The target was an AAA+ ATPase domain-containing protein.

Target sequence: MRDFYVDAYAAVDGGHGPEWVSSVPGFVALRRQGLDLRAPVTVLTGDNGVGKSTLAEGIAFEYGFPERGGIWGVQRSAGPINPLRGWASLRLGNAAKDGYFLRAETHYNVGSTAMSHGESVMDVVQRSFDGRGLYILDEPESGLSLVRQMTLMAEIHRAAEAGAQFIVVTHSPIVAAIPGARIVEITEDGFFLEMRDVTQTLAFQSLAEVMRRV

Starting binder sequence: MTLVEQLQELIKKYLDDDTAEDLIRRVMDVVSKIDPADPFYNLLLLMAIQHIKGLAKKIEEDKESEEKVKIYKNQIIEGMEFFILVMEIRLQ

Modelled complex:
Amino acid sequence: MRDFYVDAYAAVDGGHGPEWVSSVPGFVALRRQGLDLRAPVTVLTGDNGVGKSTLAEGIAFEYGFPERGGIWGVQRSAGPINPLRGWASLRLGNAAKDGYFLRAETHYNVGSTAMSHGESVMDVVQRSFDGRGLYILDEPESGLSLVRQMTLMAEIHRAAEAGAQFIVVTHSPIVAAIPGARIVEITEDGFFLEMRDVTQTLAFQSLAEVMRRV
Amino acid sequence: MTLVEQLQELIKKYLDDDTAEDLIRRVMDVVSKIDPADPFYNLLLLMAIQHIKGLAKKIEEDKESEEKVKIYKNQIIEGMEFFILVMEIRLQ
Repeated sequence: MRDFYVDAYAAVDGGHGPEWVSSVPGFVALRRQGLDLRAPVTVLTGDNGVGKSTLAEGIAFEYGFPERGGIWGVQRSAGPINPLRGWASLRLGNAAKDGYFLRAETHYNVGSTAMSHGESVMDVVQRSFDGRGLYILDEPESGLSLVRQMTLMAEIHRAAEAGAQFIVVTHSPIVAAIPGARIVEITEDGFFLEMRDVTQTLAFQSLAEVMRRV
Repeated sequence: MTLVEQLQELIKKYLDDDTAEDLIRRVMDVVSKIDPADPFYNLLLLMAIQHIKGLAKKIEEDKESEEKVKIYKNQIIEGMEFFILVMEIRLQ
């Protein structure tokens, strides 16, 4: 049986923070059900606006990643406090804290030591191939061709088999199709639905519908 | 015509005979192992077909440049390698 670096994410009793958080579907689902993270790869998917990135950012914040993203262990910037701070907490597993947080391109583009999202995402995944640590990837497929998304999926799978733990927010049914991934879809009415296969996700069904018309 | 047949025809049309034969053999090997009712497999075949069609359009537009055509054909090959790899990963 494999140990993980993070085991669960859950709402805190008597939590407080920005009021708008309480109506975000992903947080509503977190409050209702909690989020079990004990898998080599957990995929968070769902329609726009359900709070996928908010959850990924909250998990990364609680684990100790820089708010702007990057390598674990880099000193945090003095940037804004994560909106889920005080609303949710992370249950740690294995004691080691190591890894990388890749922020969604739509939320933040960091130029100097943090890589531009599109061209450098493969460098991040390839560096994780030693199979150690926690990797939180928020829309890593952004700016990638379909062929490059296939490469990304394969590289995540290989790194997870070597011992890495991934939490992946994605709209890509290719990235979401990693074998053995726990696929969690966040619904607009605030539930986590665990999908048995990527073909049950909205992301897959939407892409398949478009491709049938081409 | 089936999606597999469409893919085979595109591969034969745009790649040299030896390369096309090798890719088709490897595609057919993977296809023989995958559940034909699996909707993810059908999506991958559609994506592979569109990949080649997109590069075929570039080949026709730039047909006067041997250098560009060679690049596009190599991109067809590279994409097919990754489509095959993704199908193999799904079998795991």

All structures here were computed, and every verdict on binding is a prediction drawn from a modelled interface, not a measurement.

The first trial changed the binder's Phe40 to Tyr, and this was predicted to weaken binding. From helix 3, Phe40 had rested against the target's Ile174, Ala177, Val198 and Phe204; with tyrosine, the binder could not be placed reliably. Tyrosine adds only a hydroxyl, so this greasy patch probably had little room for a polar group.

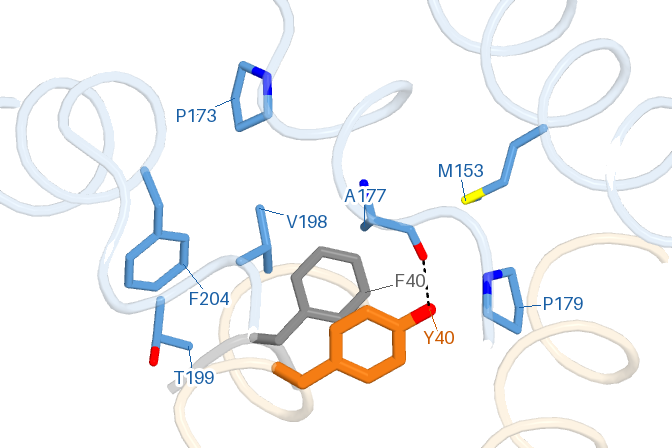
Phe40 to Tyr, with the old side chain gray, the new one orange, and target residues including Ala177, Val198 and Phe204 blue. Each close-up shows one of several predicted models, with close polar atoms joined by dashes; the description keeps to bonds found in a majority of the models.

On helix 4, swapping Val86 to Leu gave a predicted loss. Valine had sat against the target's Met150 and Met153, and the variant had no dependable binding arrangement. Both side chains are hydrophobic, which points to the size or shape of leucine as the difficulty.

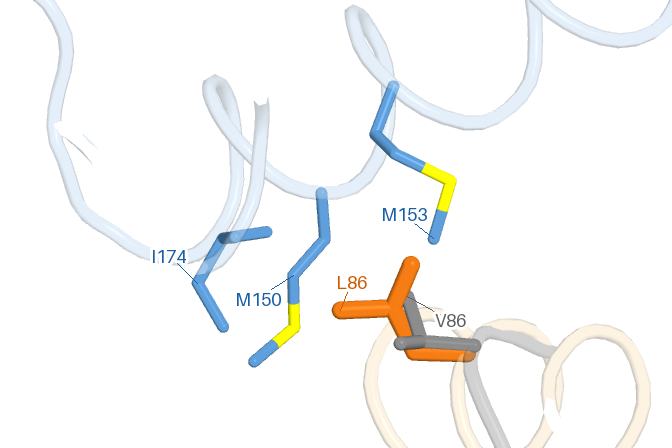
Val86 to Leu, laid onto the earlier design's pose, with target Met150, Met153 and Ile174.

Next came Pro39 to Glu in helix 3, which was predicted to be tolerated. Proline had touched the target's Thr199 and Phe204, while glutamate kept only Phe204. The Thr199 contact seemed dispensable, but the swap offered no advantage, and the starting design remained the running best.

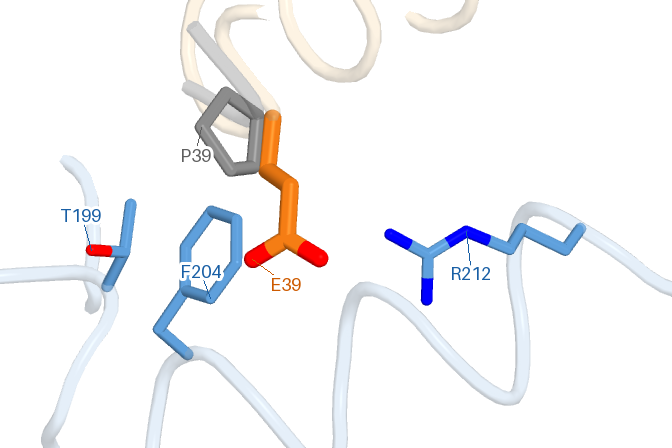
Pro39 to Glu, beside target Thr199, Phe204 and Arg212.

With Phe83 to Leu, predicted affinity decreased. The ring on helix 4 had leaned on the target's Met150, and leucine left the binder's position uncertain. Aromatic rings pair well with methionine, and a smaller aliphatic group may have been a poor substitute.

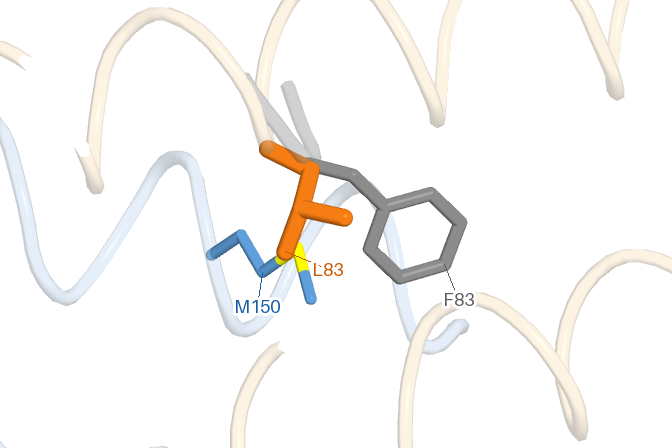
Phe83 to Leu, shown with target Met150.

Changing Arg90 to Met, also on helix 4, was predicted to be damaging. Arginine had formed a salt bridge with the target's Asp197, and no convincing complex emerged with methionine. The swap kept a long side chain but removed its charged, hydrogen-bonding tip, a plausible source of the loss.

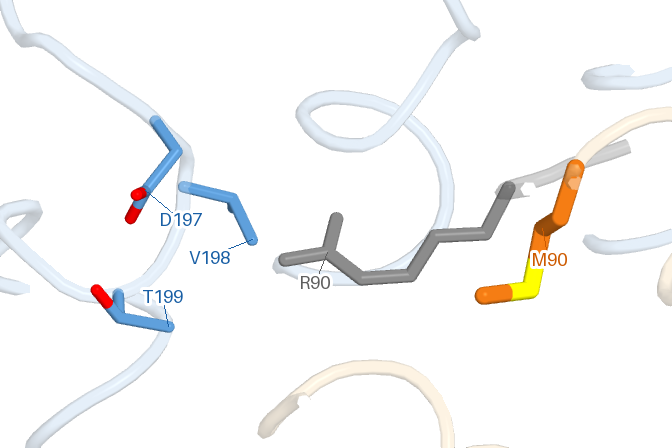
Arg90 to Met, near target Asp197, Val198 and Thr199.

The following trial took Phe83 to Ile, and the variant was expected to be a weaker binder. Where phenylalanine had met the target's Met150, there was again no trustworthy complex to inspect. Taken with the leucine result, this suggested that hydrophobicity alone was not enough, and that the ring's bulk or shape mattered.

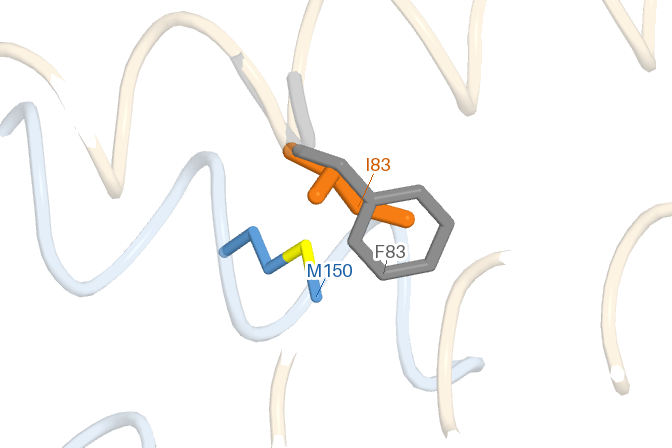
Phe83 to Ile, superimposed on the earlier design's pose, with target Met150.

Swapping Phe40 to Val lowered predicted affinity. The ring's contacts with the target's Ile174, Ala177, Val198 and Phe204 gave way to an uncertain placement. Valine was probably too short to span the patch, much as tyrosine may have been too large or polar. The starting design was still the running best.

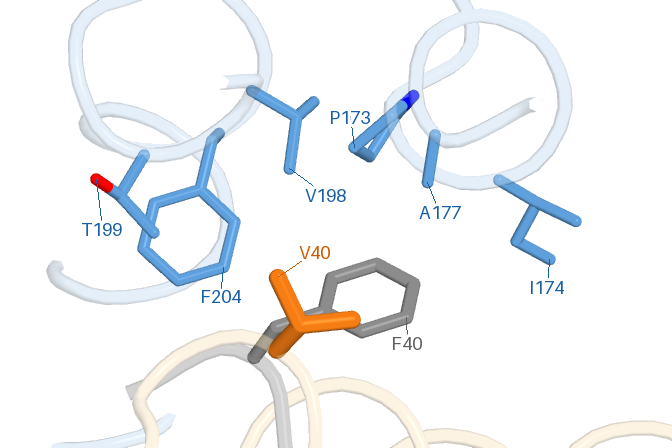
Phe40 to Val, among target residues including Ile174, Ala177, Val198 and Phe204.

Then came Leu46 to Lys in helix 3, and a large predicted gain. Leucine had simply rested on the target's Met211. Lysine lay against both Met211 and Val214 and hydrogen-bonded to their backbones, while the binder's Val86 lost touch with target Met153. Lysine's hydrocarbon stem can pack while its amine reaches backbone carbonyls, which may have helped in this design. The variant became the running best.

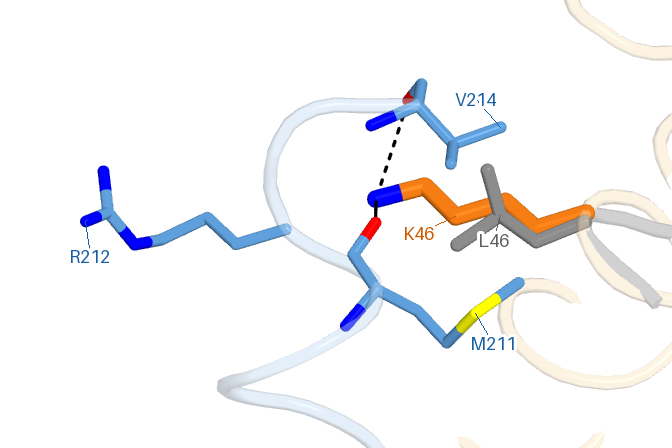
Leu46 to Lys, alongside target Met211, Arg212 and Val214.

From there, Lys46 to Ser was predicted to weaken binding. The hydrogen bonds and packing with the target's Met211 and Val214 disappeared, leaving serine just grazing Met211. Such a small side chain apparently lacked the reach, so Lys46 stayed.

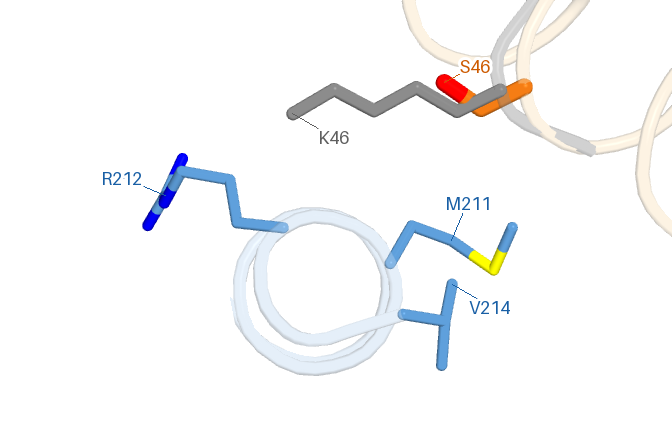
Lys46 to Ser, with target Met211, Arg212 and Val214.

The swap of Pro39 to Met brought a predicted loss. Methionine touched the target's Thr199 and Phe204 just as proline had, so the local contacts did not explain it. Farther away, the binder's Val86 regained target Met153, while Lys46 lost its hydrogen bond to the target's Met211 backbone, hinting at a shift in how the binder sat.

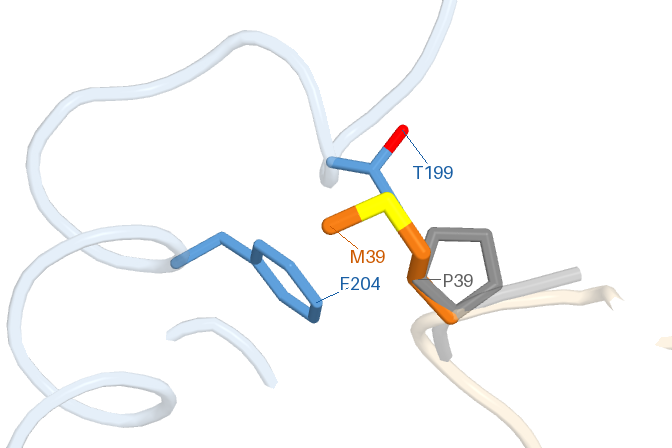
Pro39 to Met, next to target Thr199 and Phe204.

In the loop at the binder's C-terminus, Gln92 to Val was predicted to be severely damaging. Glutamine had hydrogen-bonded to the target's His157, whereas valine, whose side chain cannot form such a bond, found no lasting contact. Here too the binder's Val86 picked up target Met153, and Lys46 lost its bond to target Met211. Losing polar links at separate parts of the interface could account for the size of the drop.

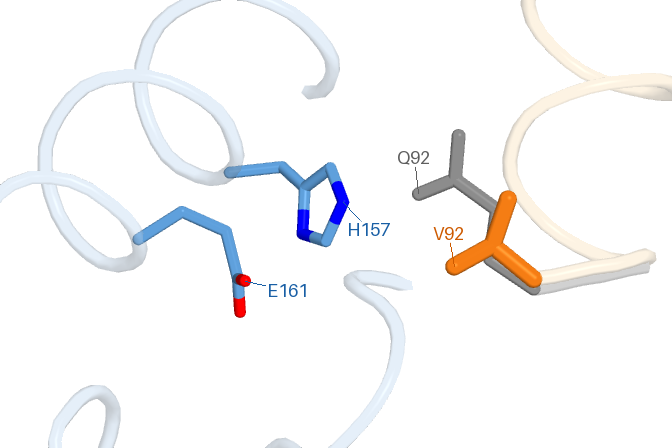
Gln92 to Val, shown with target His157 and Glu161.

On helix 4, the next trial changed Phe82 to Lys, and predicted affinity increased greatly. Phenylalanine had covered the target's Val147, Met150 and Thr151; lysine kept Val147 and Met150 and added nothing new. These contacts did not account for the gain, although a flexible chain with a water-friendly tip may have fitted more easily than a rigid ring. The running best now carried Lys46 and Lys82.

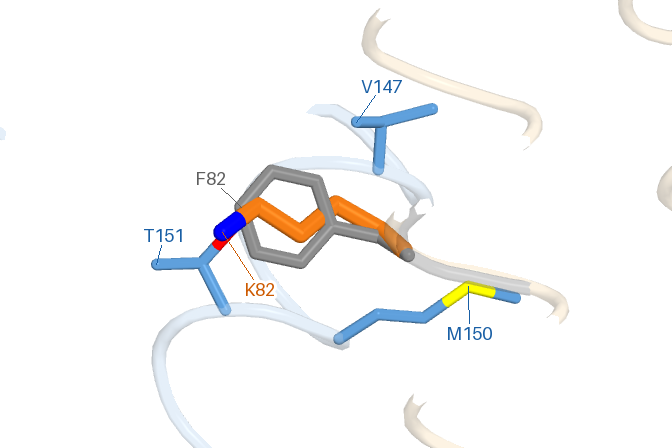
Phe82 to Lys, beside target Val147, Met150 and Thr151.

Back on helix 3, Ala48 to Leu was predicted to strengthen binding. Alanine had made no persistent contact, and leucine only brushed the target's Leu146. More happened around it: the binder's Leu44 now reached target Met150 and Ile174, and its Met47 reached target Met211, while its Phe83 let go of Met150. The benefit was therefore probably indirect, with the added bulk adjusting how neighbouring side chains met the target. Leu48 joined the running best.

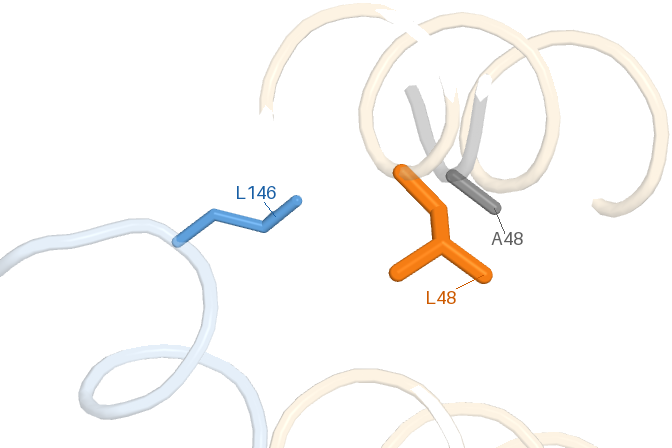
Ala48 to Leu, with target Leu146.

Changing Arg90 to Lys left predicted affinity about the same. In the running best, arginine lay against the target's Met153 and Ala177, hydrogen-bonded to the Ala177 backbone and paired with Asp197. Lysine kept the backbone bond and rested on Pro179, without the salt bridge. Set beside the earlier methionine result, this suggested that a positive hydrogen-bond donor mattered more than that particular bridge. Arg90 was retained.

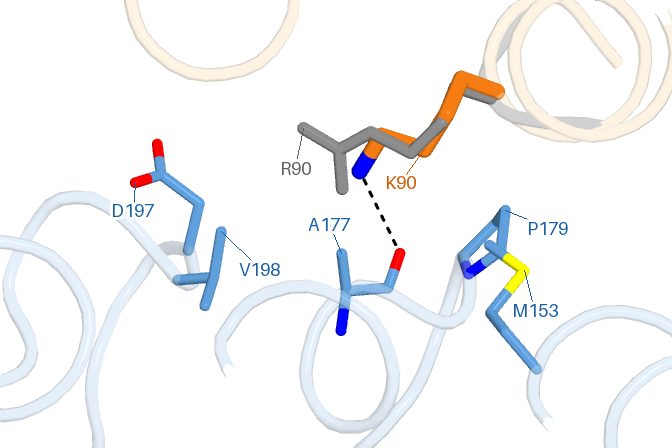
Arg90 to Lys, among target residues including Met153, Ala177, Pro179 and Asp197.

The swap of Lys46 to Asp was predicted to be tolerated. Aspartate still packed against the target's Met211 but made no backbone hydrogen bond, and the binder's Gln50 lost contact with target Val214. This tempered the earlier explanation for lysine: at least with Leu48 and Lys82 present, neither its positive charge nor its hydrogen bond seemed essential. What lysine and aspartate shared was a charged side chain that stayed against Met211. The running best kept Lys46.

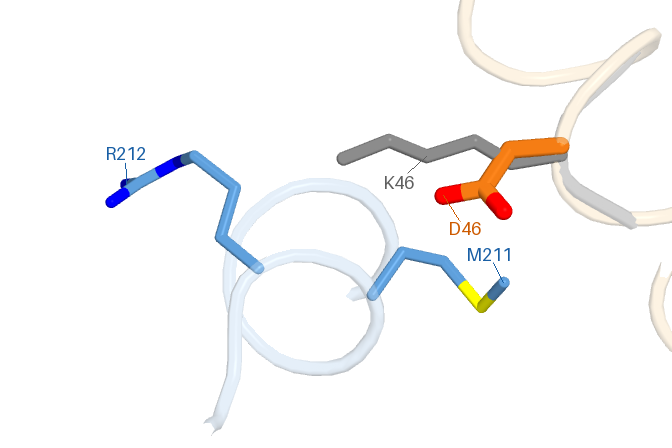
Lys46 to Asp, near target Met211 and Arg212.

With Ile89 to Met on helix 4, the design was expected to bind about as well as the running best. Both residues touched the target's Met153, Ala154, His157 and Pro179, so this patch seemed to accept either hydrophobic shape. Elsewhere, the binder's Phe40, His51 and Arg90 lost contact with target Ile174, Leu146 and Met153, respectively, at no evident net cost. Ile89 stayed.

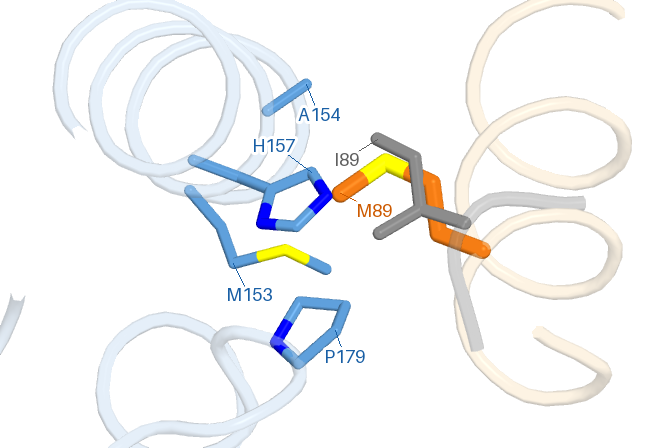
Ile89 to Met, with target Met153, Ala154, His157 and Pro179.

On helix 3, Gln50 to Lys made little difference to predicted binding. Glutamine had leaned on the target's Val214, and lysine leaned on Met211 instead. That looked like an even trade, and the swap was not carried forward.

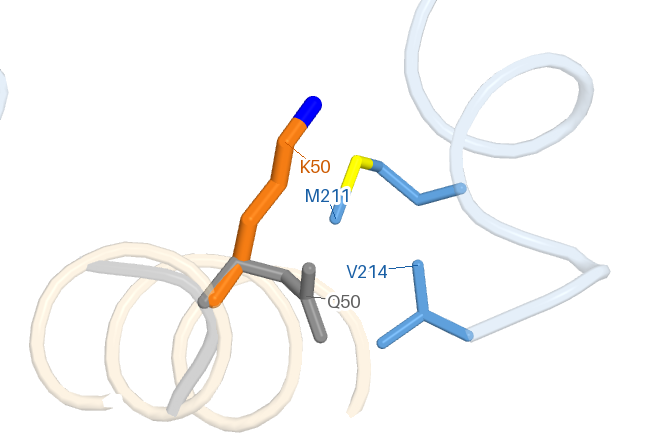
Gln50 to Lys, beside target Met211 and Val214.

The best design overall combined Leu46 to Lys, Ala48 to Leu and Phe82 to Lys. It was expected to be a far stronger binder than the starting design, and its interface was modelled with confidence.

Final binder sequence: MTLVEQLQELIKKYLDDDTAEDLIRRVMDVVSKIDPADPFYNLLLKMLIQHIKGLAKKIEEDKESEEKVKIYKNQIIEGMEKFILVMEIRLQ

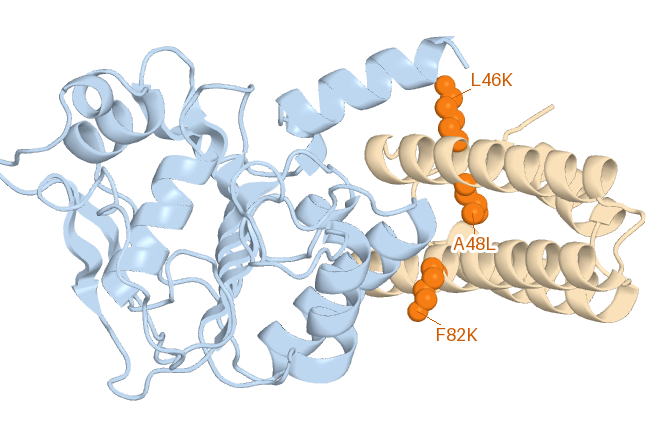
The whole final complex, with the target pale blue, the binder pale orange, and side chains that differ from the start as orange spheres.

So what did this target want from a binder? The predictions favored a largely hydrophobic face built from helices 3 and 4. On helix 3, Phe40 met the target's Ile174, Ala177 and Phe204, while Leu43, Leu44 and Met47, never themselves swapped, covered a surface that included target Leu146, Met150, Leu207 and Met211. Leucine at binder position 48 appeared to support that packing. On helix 4, the predictions favored valine at 86 against target Met150 and Met153, and isoleucine or methionine at 89. Phenylalanine was preferred at 83 in the starting design, although it no longer touched the target in the best one.

Around that face, the predictions favored polar side chains with some reach: lysine at 82 over target Val147, Met150 and Thr151, arginine or lysine at 90 bonding to the target's Ala177 backbone, and glutamine at 92 bonding to target His157. Position 46 did well with lysine against target Met211, and accepted aspartate in the best design. The things to avoid were tyrosine or valine at 40, leucine at 86, leucine or isoleucine at 83, methionine at 39, serine at 46, and the hydrophobic residues seen at 46, 82, 90 and 92. Even against so greasy a target surface, a more hydrophobic binder was often predicted to be a weaker one.